# Variants of a minibinder against a fungal alpha/beta-hydrolase

The binder covered a largely hydrophobic surface of loops and helices on an alpha/beta-hydrolase from leotiomyceta. It was a 64-residue minibinder with three helices. All structures and outcomes described here came from model predictions, and none from experiment.

Target sequence: MKWNSIIAPLSYSCLALAAGNGPYDASHSADPSLPKHTIYMPNTPPENITLPVLIWGNGACSANGTLFGNFLTNVASYGFMAIASGAPNGHGTTDVQLMKDALDWVKKKAGTAGTRYKNVDTTRLAVAGQSCGGLETYQMRDDPRVHYLGIFNSGFFDLGLIGGIIGMPDEGPETIEEVKKPVFYFLGGEEDIAYKNGMADYAALTGVPKWVGNFPVGHMGTYAQPEGGAFAVAAVNWLSWVLKEDSTKEKWFTGGGAQKAGWEEVDSEGLDGLLTY

Starting binder sequence: MTKDEKLAEERAKKLALLKKYKEEGDKEKLKQTIQEYQDYVDKELDGFKAADHFSHLLYGIAFI

The predicted pose of the binder on its target:
Amino acid sequence: MKWNSIIAPLSYSCLALAAGNGPYDASHSADPSLPKHTIYMPNTPPENITLPVLIWGNGACSANGTLFGNFLTNVASYGFMAIASGAPNGHGTTDVQLMKDALDWVKKKAGTAGTRYKNVDTTRLAVAGQSCGGLETYQMRDDPRVHYLGIFNSGFFDLGLIGGIIGMPDEGPETIEEVKKPVFYFLGGEEDIAYKNGMADYAALTGVPKWVGNFPVGHMGTYAQPEGGAFAVAAVNWLSWVLKEDSTKEKWFTGGGAQKAGWEEVDSEGLDGLLTY
Amino acid sequence: MTKDEKLAEERAKKLALLKKYKEEGDKEKLKQTIQEYQDYVDKELDGFKAADHFSHLLYGIAFI
Repeated sequence: MKWNSIIAPLSYSCLALAAGNGPYDASHSADPSLPKHTIYMPNTPPENITLPVLIWGNGACSANGTLFGNFLTNVASYGFMAIASGAPNGHGTTDVQLMKDALDWVKKKAGTAGTRYKNVDTTRLAVAGQSCGGLETYQMRDDPRVHYLGIFNSGFFDLGLIGGIIGMPDEGPETIEEVKKPVFYFLGGEEDIAYKNGMADYAALTGVPKWVGNFPVGHMGTYAQPEGGAFAVAAVNWLSWVLKEDSTKEKWFTGGGAQKAGWEEVDSEGLDGLLTY
Repeated sequence: MTKDEKLAEERAKKLALLKKYKEEGDKEKLKQTIQEYQDYVDKELDGFKAADHFSHLLYGIAFI
């Protein structure tokens, strides 16, 4: 009896070929018309699927658009276009203008026949960011093109005089009163340096749909794990729910799914009407 | 002392300088001090670890 026992050799980790674990192999690139950003999307955009948009801000105000590459590649592999502030392996610091530039650019490029952007749908758009990128996300709160905010390991705090030096507006915890859009908070538990600020923002936010959860691994989360770990799973579920209107994802947030996945201190308000908000 | 402990000690020194320069109103020294720490961690660490250490400087500012 012959064994068809050729075990595939170890998948050599051909480094830098993180394709994500979603249905669509994805990767990052730079477009010459958007040179200060990194684009994450399926390698072969599906013909019959629209691609909603995530505008992403890095932690540490980093202009390295591949800093969150494992996380963003995995998000993109579920049929999203994500645009990170910063060129691939870029240098320097970001500010919110890079998010605004990405929004302006994708609005112009989406739907362009004969390009890989032909099925990109900017009517389904979220802004999110980690740490510094979360503060930049809050600065997008008044843009009518933005429908959902995602705050990852972040929350308002008073930077005082130093805020102006690093290009941040003079905004503190009281600024939460200006947020009039749904907000999802993905925090790193009590060891996360942003934990208290994120939880305080969640508590003070009123009049909009909101959710919070803590995955207790600290400030840098799971983003550097292959496929971005628990934070990528949470982000994919969030974006699938709100941007693809996949109502099968609602129970992950409000029906115990997050807790079964290891998230703690889960709470929400006003999510029954989230998709009609 | 581990590398992470050395980097955290350097962060504490920079925060002390930031407190001093904030009290003096010295905007150029504030900017220089922040940039010096960012350059230091970017040289010493890979990107994700450098981001972690720099984020700790920024949040440390809330306590000065």

Initially, binder helices 1 and 2 lay against a patch formed by target L161, I162, I165 and I166. Helix 3 ran from target L67 and M220, past A60, to I193 and F157. Each trial was built on, and compared with, the best design so far, called the baseline.

## Trial 1: A62->V

Binder A62, late in helix 3, rested against target F157. Replacing it with valine left predicted affinity essentially unchanged, and the mutation was not kept. V62 reached target L159 as well as F157, but binder I34 lost contact with target I166, so gain and loss may have cancelled.

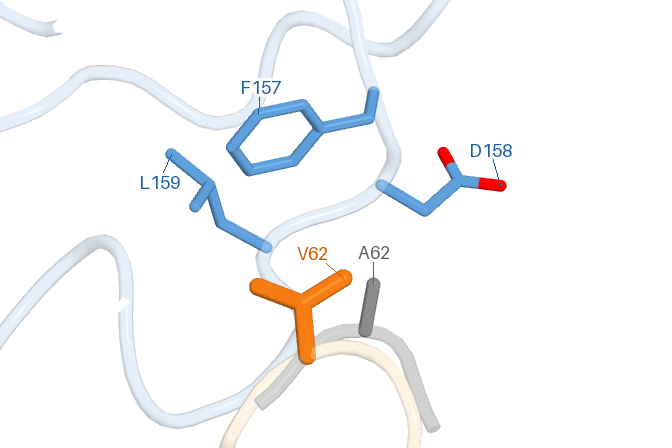
A62->V beside target F157, D158 and L159, with the old side chain in gray, the new one in orange and target residues in blue. Throughout, dashed lines are the polar contacts of just the one model drawn; the text counts only contacts that most of the models share.

## Trial 2: I34->L + Q38->S + Y59->F + I64->A

In helix 2, binder I34 contacted target I162 and I166, and Q38 grazed target T93. Binder Y59 in helix 3 lay against target F157, I193 and A194, while the terminal I64 had no stable partner. Predicted affinity stayed about level, and the baseline was retained.

F59 preserved the tyrosine's contacts, suggesting that the ring sufficed for that packing. L34 only brushed the target isoleucines, and neither S38 nor A64 made lasting contact.

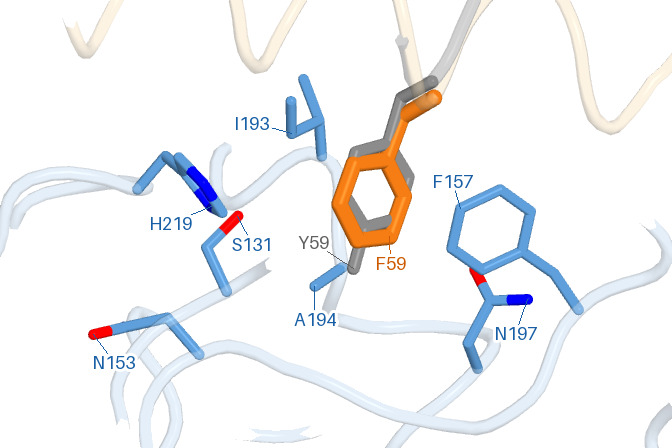
Y59->F among target S131, F157, I193, A194 and N197.

## Trial 3: H56->F + L58->M

Both mutations fell in helix 3, where H56 sat against target I193 and L58 lightly touched target C61, F157, L159 and I166. The pair decreased predicted affinity and was dropped.

F56 still met target I193, and M58 settled against target I166, which binder I34 ceased to contact. Methionine may have competed with I34, or the loss of histidine's polarity may have been costly; this trial could not distinguish the two.

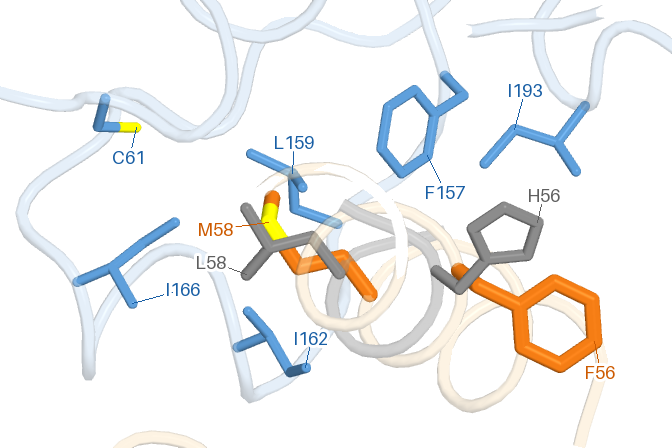
H56->F + L58->M with target F157, L159, I166 and I193.

## Trial 4: I34->W + S55->V

Binder I34 spanned target I162 and I166, while S55 in helix 3 skimmed target A60, S131, I193 and H219. With both side chains enlarged, predicted affinity decreased, so the starting design remained the baseline.

V55 made firmer contact with target A60, I193 and H219. W34 lay on target I165 instead of the isoleucine's partners, and binder L30 lost target I162. The bulky indole may have disturbed the seating of helix 2, although removing the serine hydroxyl could also have contributed.

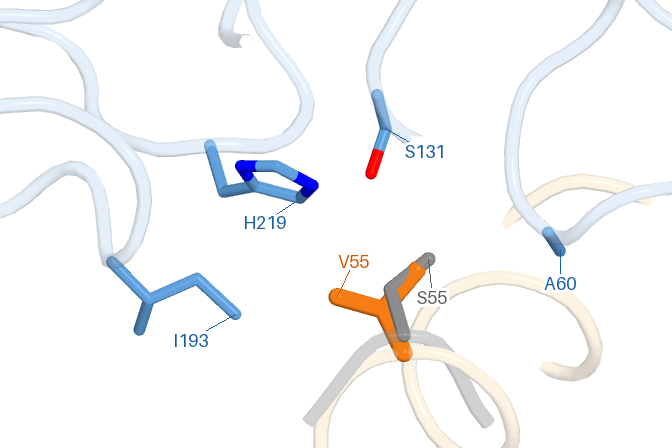
S55->V near target A60, S131, I193 and H219.

## Trial 5: I34->K + L58->V

Lysine replaced binder I34, which touched target I162 and I166, and valine replaced L58, which sat loosely among target C61, F157, L159 and I166. Predicted affinity increased, and this variant became the baseline.

K34 stayed on target I166, as the hydrocarbon stretch of a lysine allows. V58 fitted against target F157 and M168. Elsewhere, binder I61 gained target L159 and binder L30 lost target L161. The shorter, branched valine may have let helix 3 sit more snugly, but neither mutation was tested alone.

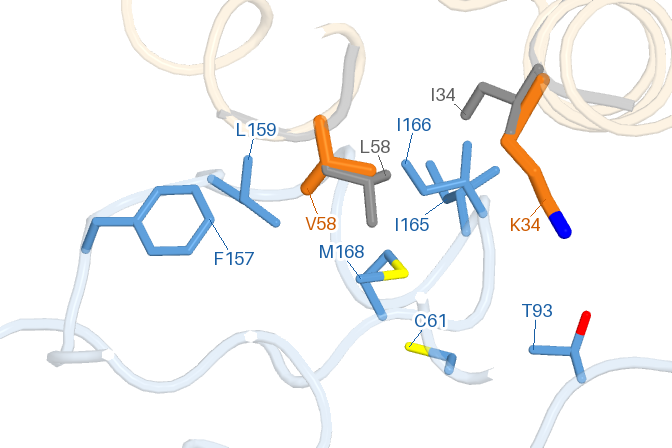
I34->K + L58->V with target F157, L159, I166 and M168.

## Trial 6: K27->G

Binder K27 in helix 2 leaned on target I165. Removing its side chain decreased predicted affinity, and lysine was retained. G27 made only marginal contact with I165. Lost packing probably contributed, perhaps along with glycine's tendency to loosen helices.

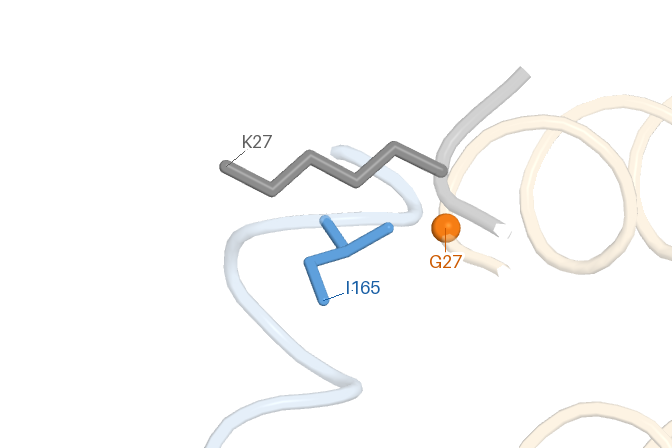
K27->G next to target I165.

## Trial 7: H56->F

Binder H56, in contact with target I193, was changed to phenylalanine, this time alone. A large decrease in predicted affinity followed, and the baseline stood.

The variant could not be placed reliably on the target, so no contacts were available to explain the result. Taken with trial 3, it suggested that a purely hydrophobic ring was a poor substitute for the polar imidazole.

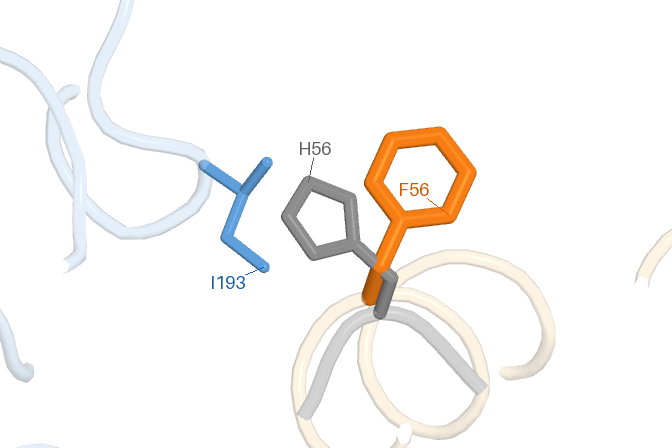
H56->F next to target I193.

## Trial 8: V58->A

Binder V58 was nestled against target F157 and M168. When it was trimmed to alanine, predicted affinity decreased, so valine stayed. A58 held on to M168 but lost F157, probably because a methyl group was too small to fill this hydrophobic space.

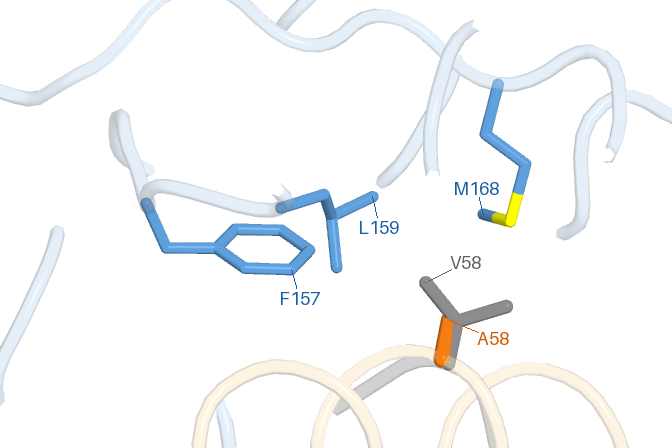
V58->A with target F157, L159 and M168.

## Trial 9: G47->P

Binder G47, early in helix 3, had only a glancing contact with target L67. Proline at this position increased predicted affinity and was carried forward.

P47 merely brushed target N64 and L67, while binder V58 gained target L159 farther along the helix. Proline restricts the backbone and is often accommodated in a helix's first turn, so the benefit may have come from steadying helix 3 more than from direct contact.

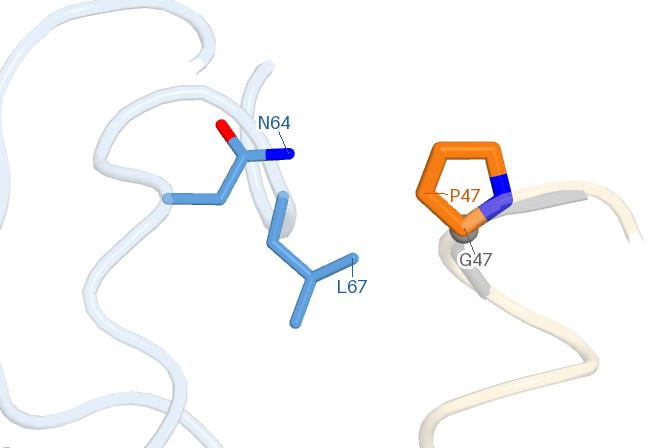
G47->P near target N64 and L67.

## Trial 10: L30->V + K31->L + F48->I + H56->W

In helix 2, binder L30 contacted target I162 and I165, and K31 also met I165. In helix 3, binder F48 sat among target L67, F68, M220, Y223 and A224, and binder H56 touched target I193. Predicted affinity decreased sharply, and none of the mutations was kept.

No dependable bound arrangement emerged. Removing the well-surrounded F48 ring and placing a bulky aromatic at position 56 were both plausible causes, but the effects could not be separated.

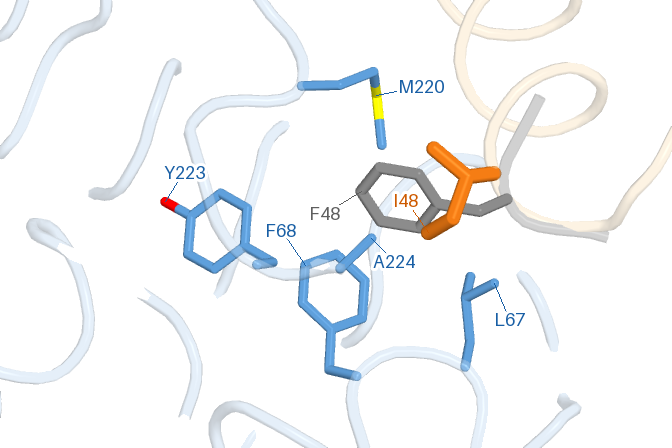
F48->I among target L67, F68, M220, Y223 and A224.

## Trial 11: K34->I + V58->L

This pair restored two starting residues with P47 now present. Binder K34 had been touching target I166, and V58 had been touching target F157, L159 and M168. The result was a decrease in predicted affinity, leaving the baseline as it was.

I34 kept target I166, but L58 made only loose contacts. Binder A62 gained target F157, whereas binder K22 and F54 lost target I162 and M168, respectively. As in trial 5, K34 with V58 appeared to seat the binder better than I34 with L58.

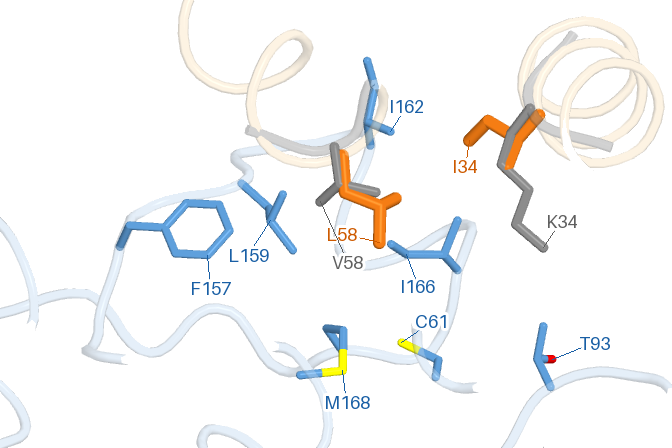
K34->I + V58->L with target F157, L159, I162, I166 and M168.

## Trial 12: Q38->R

Binder Q38 in helix 2, which scarcely reached target T93, became the longer, positively charged arginine. Predicted affinity decreased greatly, and the variant was set aside.

R38 formed a hydrogen bond to the backbone of target A60 and lay against target G92. However, binder F54 lost target M168 and binder V58 lost target L159. In this background, making room for arginine may have cost more in helix 3 packing than the new bond returned.

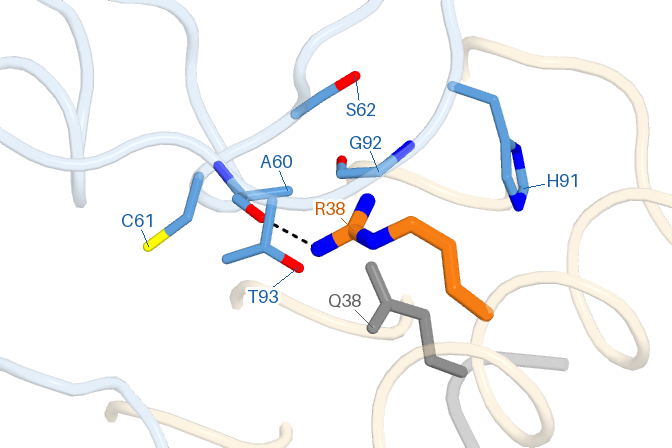
Q38->R near target A60, G92 and T93.

## Trial 13: Q38->R + D52->Y + Y59->W + A62->Q

Four binder side chains were enlarged. Q38 had grazed target T93, D52 had rested on target M220, Y59 had contacted target F157, I193 and A194, and A62 had skimmed target F157, D158 and L159. Together the mutations produced a steep decrease in predicted affinity and were not adopted.

R38 hydrogen-bonded to target T93 and the A60 backbone, and Y52 stayed on target M220. W59 bonded to target S131 and reached as far as target L135 and M168, while Q62 bonded to target N197. Yet the binder shifted, and its K22, K27 and F48 lost target I162, I165 and F68, respectively. The added bulk may have pushed it out of position, although R38 alone had already been very costly on this baseline.

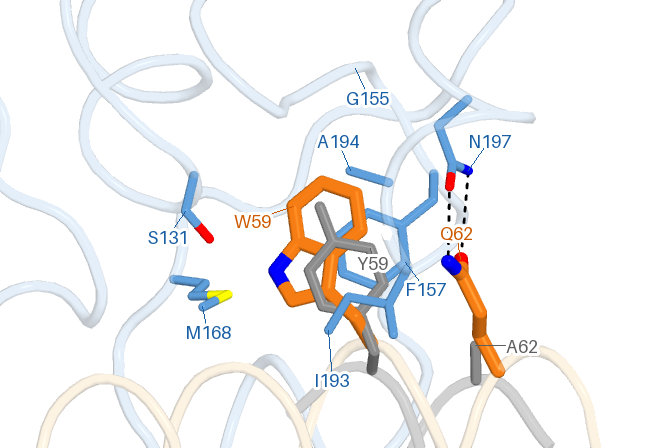
Y59->W + A62->Q with target S131, F157, M168, I193 and N197.

## Trial 14: H56->R

Arginine took the place of binder H56, which lay against target I193. There was no appreciable change in predicted affinity, and histidine was kept.

R56 hardly touched I193, so close packing there seemed dispensable. Given the variants carrying phenylalanine or tryptophan, polarity may have mattered more at this position than an aromatic ring.

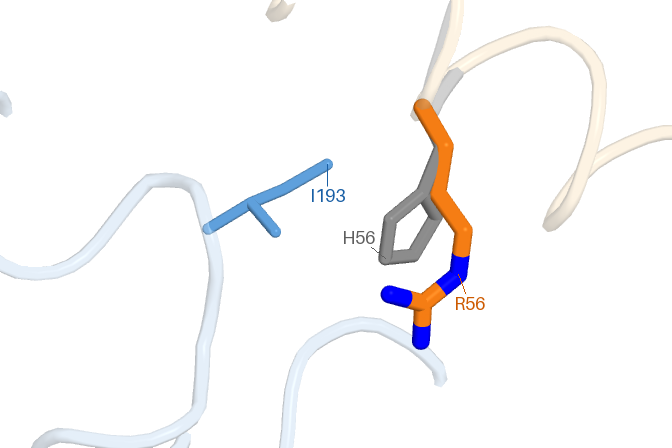
H56->R next to target I193.

## Trial 15: A62->Q

Binder A62 made only faint contact with target F157, D158 and L159. Glutamine, introduced here on its own, increased predicted affinity and entered the baseline.

Q62 lay along target F157 and hydrogen-bonded to target N197. Binder Y59 gained hydrogen bonds to target S154 and the G155 backbone, and binder H56 reached target H219, although binder V58 lost target F157 and L159. Unlike alanine or valine, glutamine offered both length and an amide, which probably helped anchor the end of helix 3.

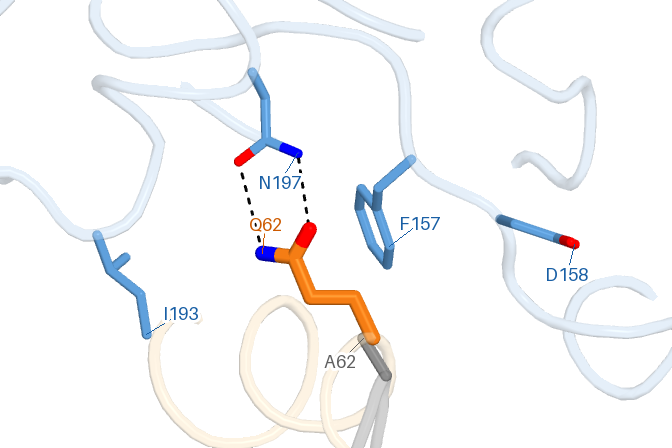
A62->Q with target F157, D158, I193 and N197.

## Trial 16: L7->A + Q38->R + V58->L + Y59->F

Binder L7 in helix 1 had no persistent target contact, Q38 brushed target T93, and V58 touched target M168. Binder Y59 lay against target F157, I193, A194 and N197 and hydrogen-bonded to target S154 and G155. Predicted affinity increased with this combination, which became the baseline.

A7 remained without a steady partner, R38 bonded to the backbone of target A60, and L58 contacted target A60 and M168. F59 gave up the hydroxyl's bonds but kept the ring's packing and added target S131. Binder K34 gained a hydrogen bond to the target I166 backbone, binder A51 and F63 picked up target L67 and I193, respectively, and binder F54 lost target M168.

Both R38 and L58 had previously appeared in variants with decreased predicted affinity. Their new surroundings, including F59 and Q62, may have accommodated them better, but no single mutation could be credited.

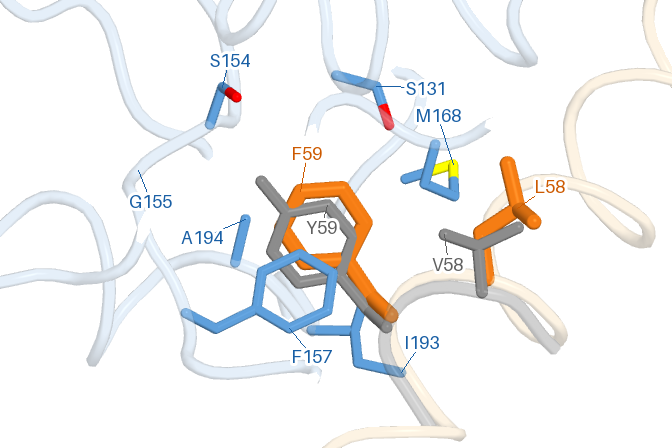
V58->L + Y59->F with target S131, S154, G155, F157, M168 and I193.

## The final design and what the target favored

The trial 16 variant was the best overall, with a large increase in predicted affinity over the start and a confidently modelled interface. It differed from the start by L7->A + I34->K + Q38->R + G47->P + Y59->F + A62->Q.

Final binder sequence: MTKDEKAAEERAKKLALLKKYKEEGDKEKLKQTKQEYRDYVDKELDPFKAADHFSHLLFGIQFI

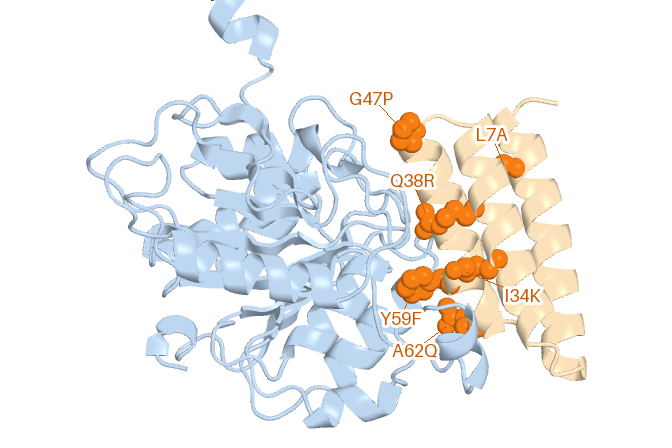
The whole final complex, with the target in pale blue, the binder in pale orange and side chains that differ from the start as orange spheres.

The predictions favored an interface carried mainly by binder helix 3. Its F48 ring lay among target L67, M220, Y223 and A224, and phenylalanine or tyrosine at position 59 covered target F157, I193 and A194. Binder position 58 suited a medium aliphatic residue, valine or leucine depending on its neighbors. Proline was favored at 47, a polar histidine or arginine at 56, and glutamine at 62, where it could reach target N197.

On helix 2, the preferred designs covered target I162, I165 and I166 with binder L30 and the long side chains of K27, K31 and K34. Arginine at 38 bonded to the target backbone but was favored only in the final combination.

The predictions argued against shrinking binder position 27 to glycine or 58 to alanine, and against hydrophobic aromatics at 56. Tryptophan at 34 or 59 and isoleucine at 48 were also suspect, though they were tested only alongside other mutations. Added bulk or hydrogen bonds did not guarantee an increase in predicted affinity, which appeared to depend on both helices staying well seated.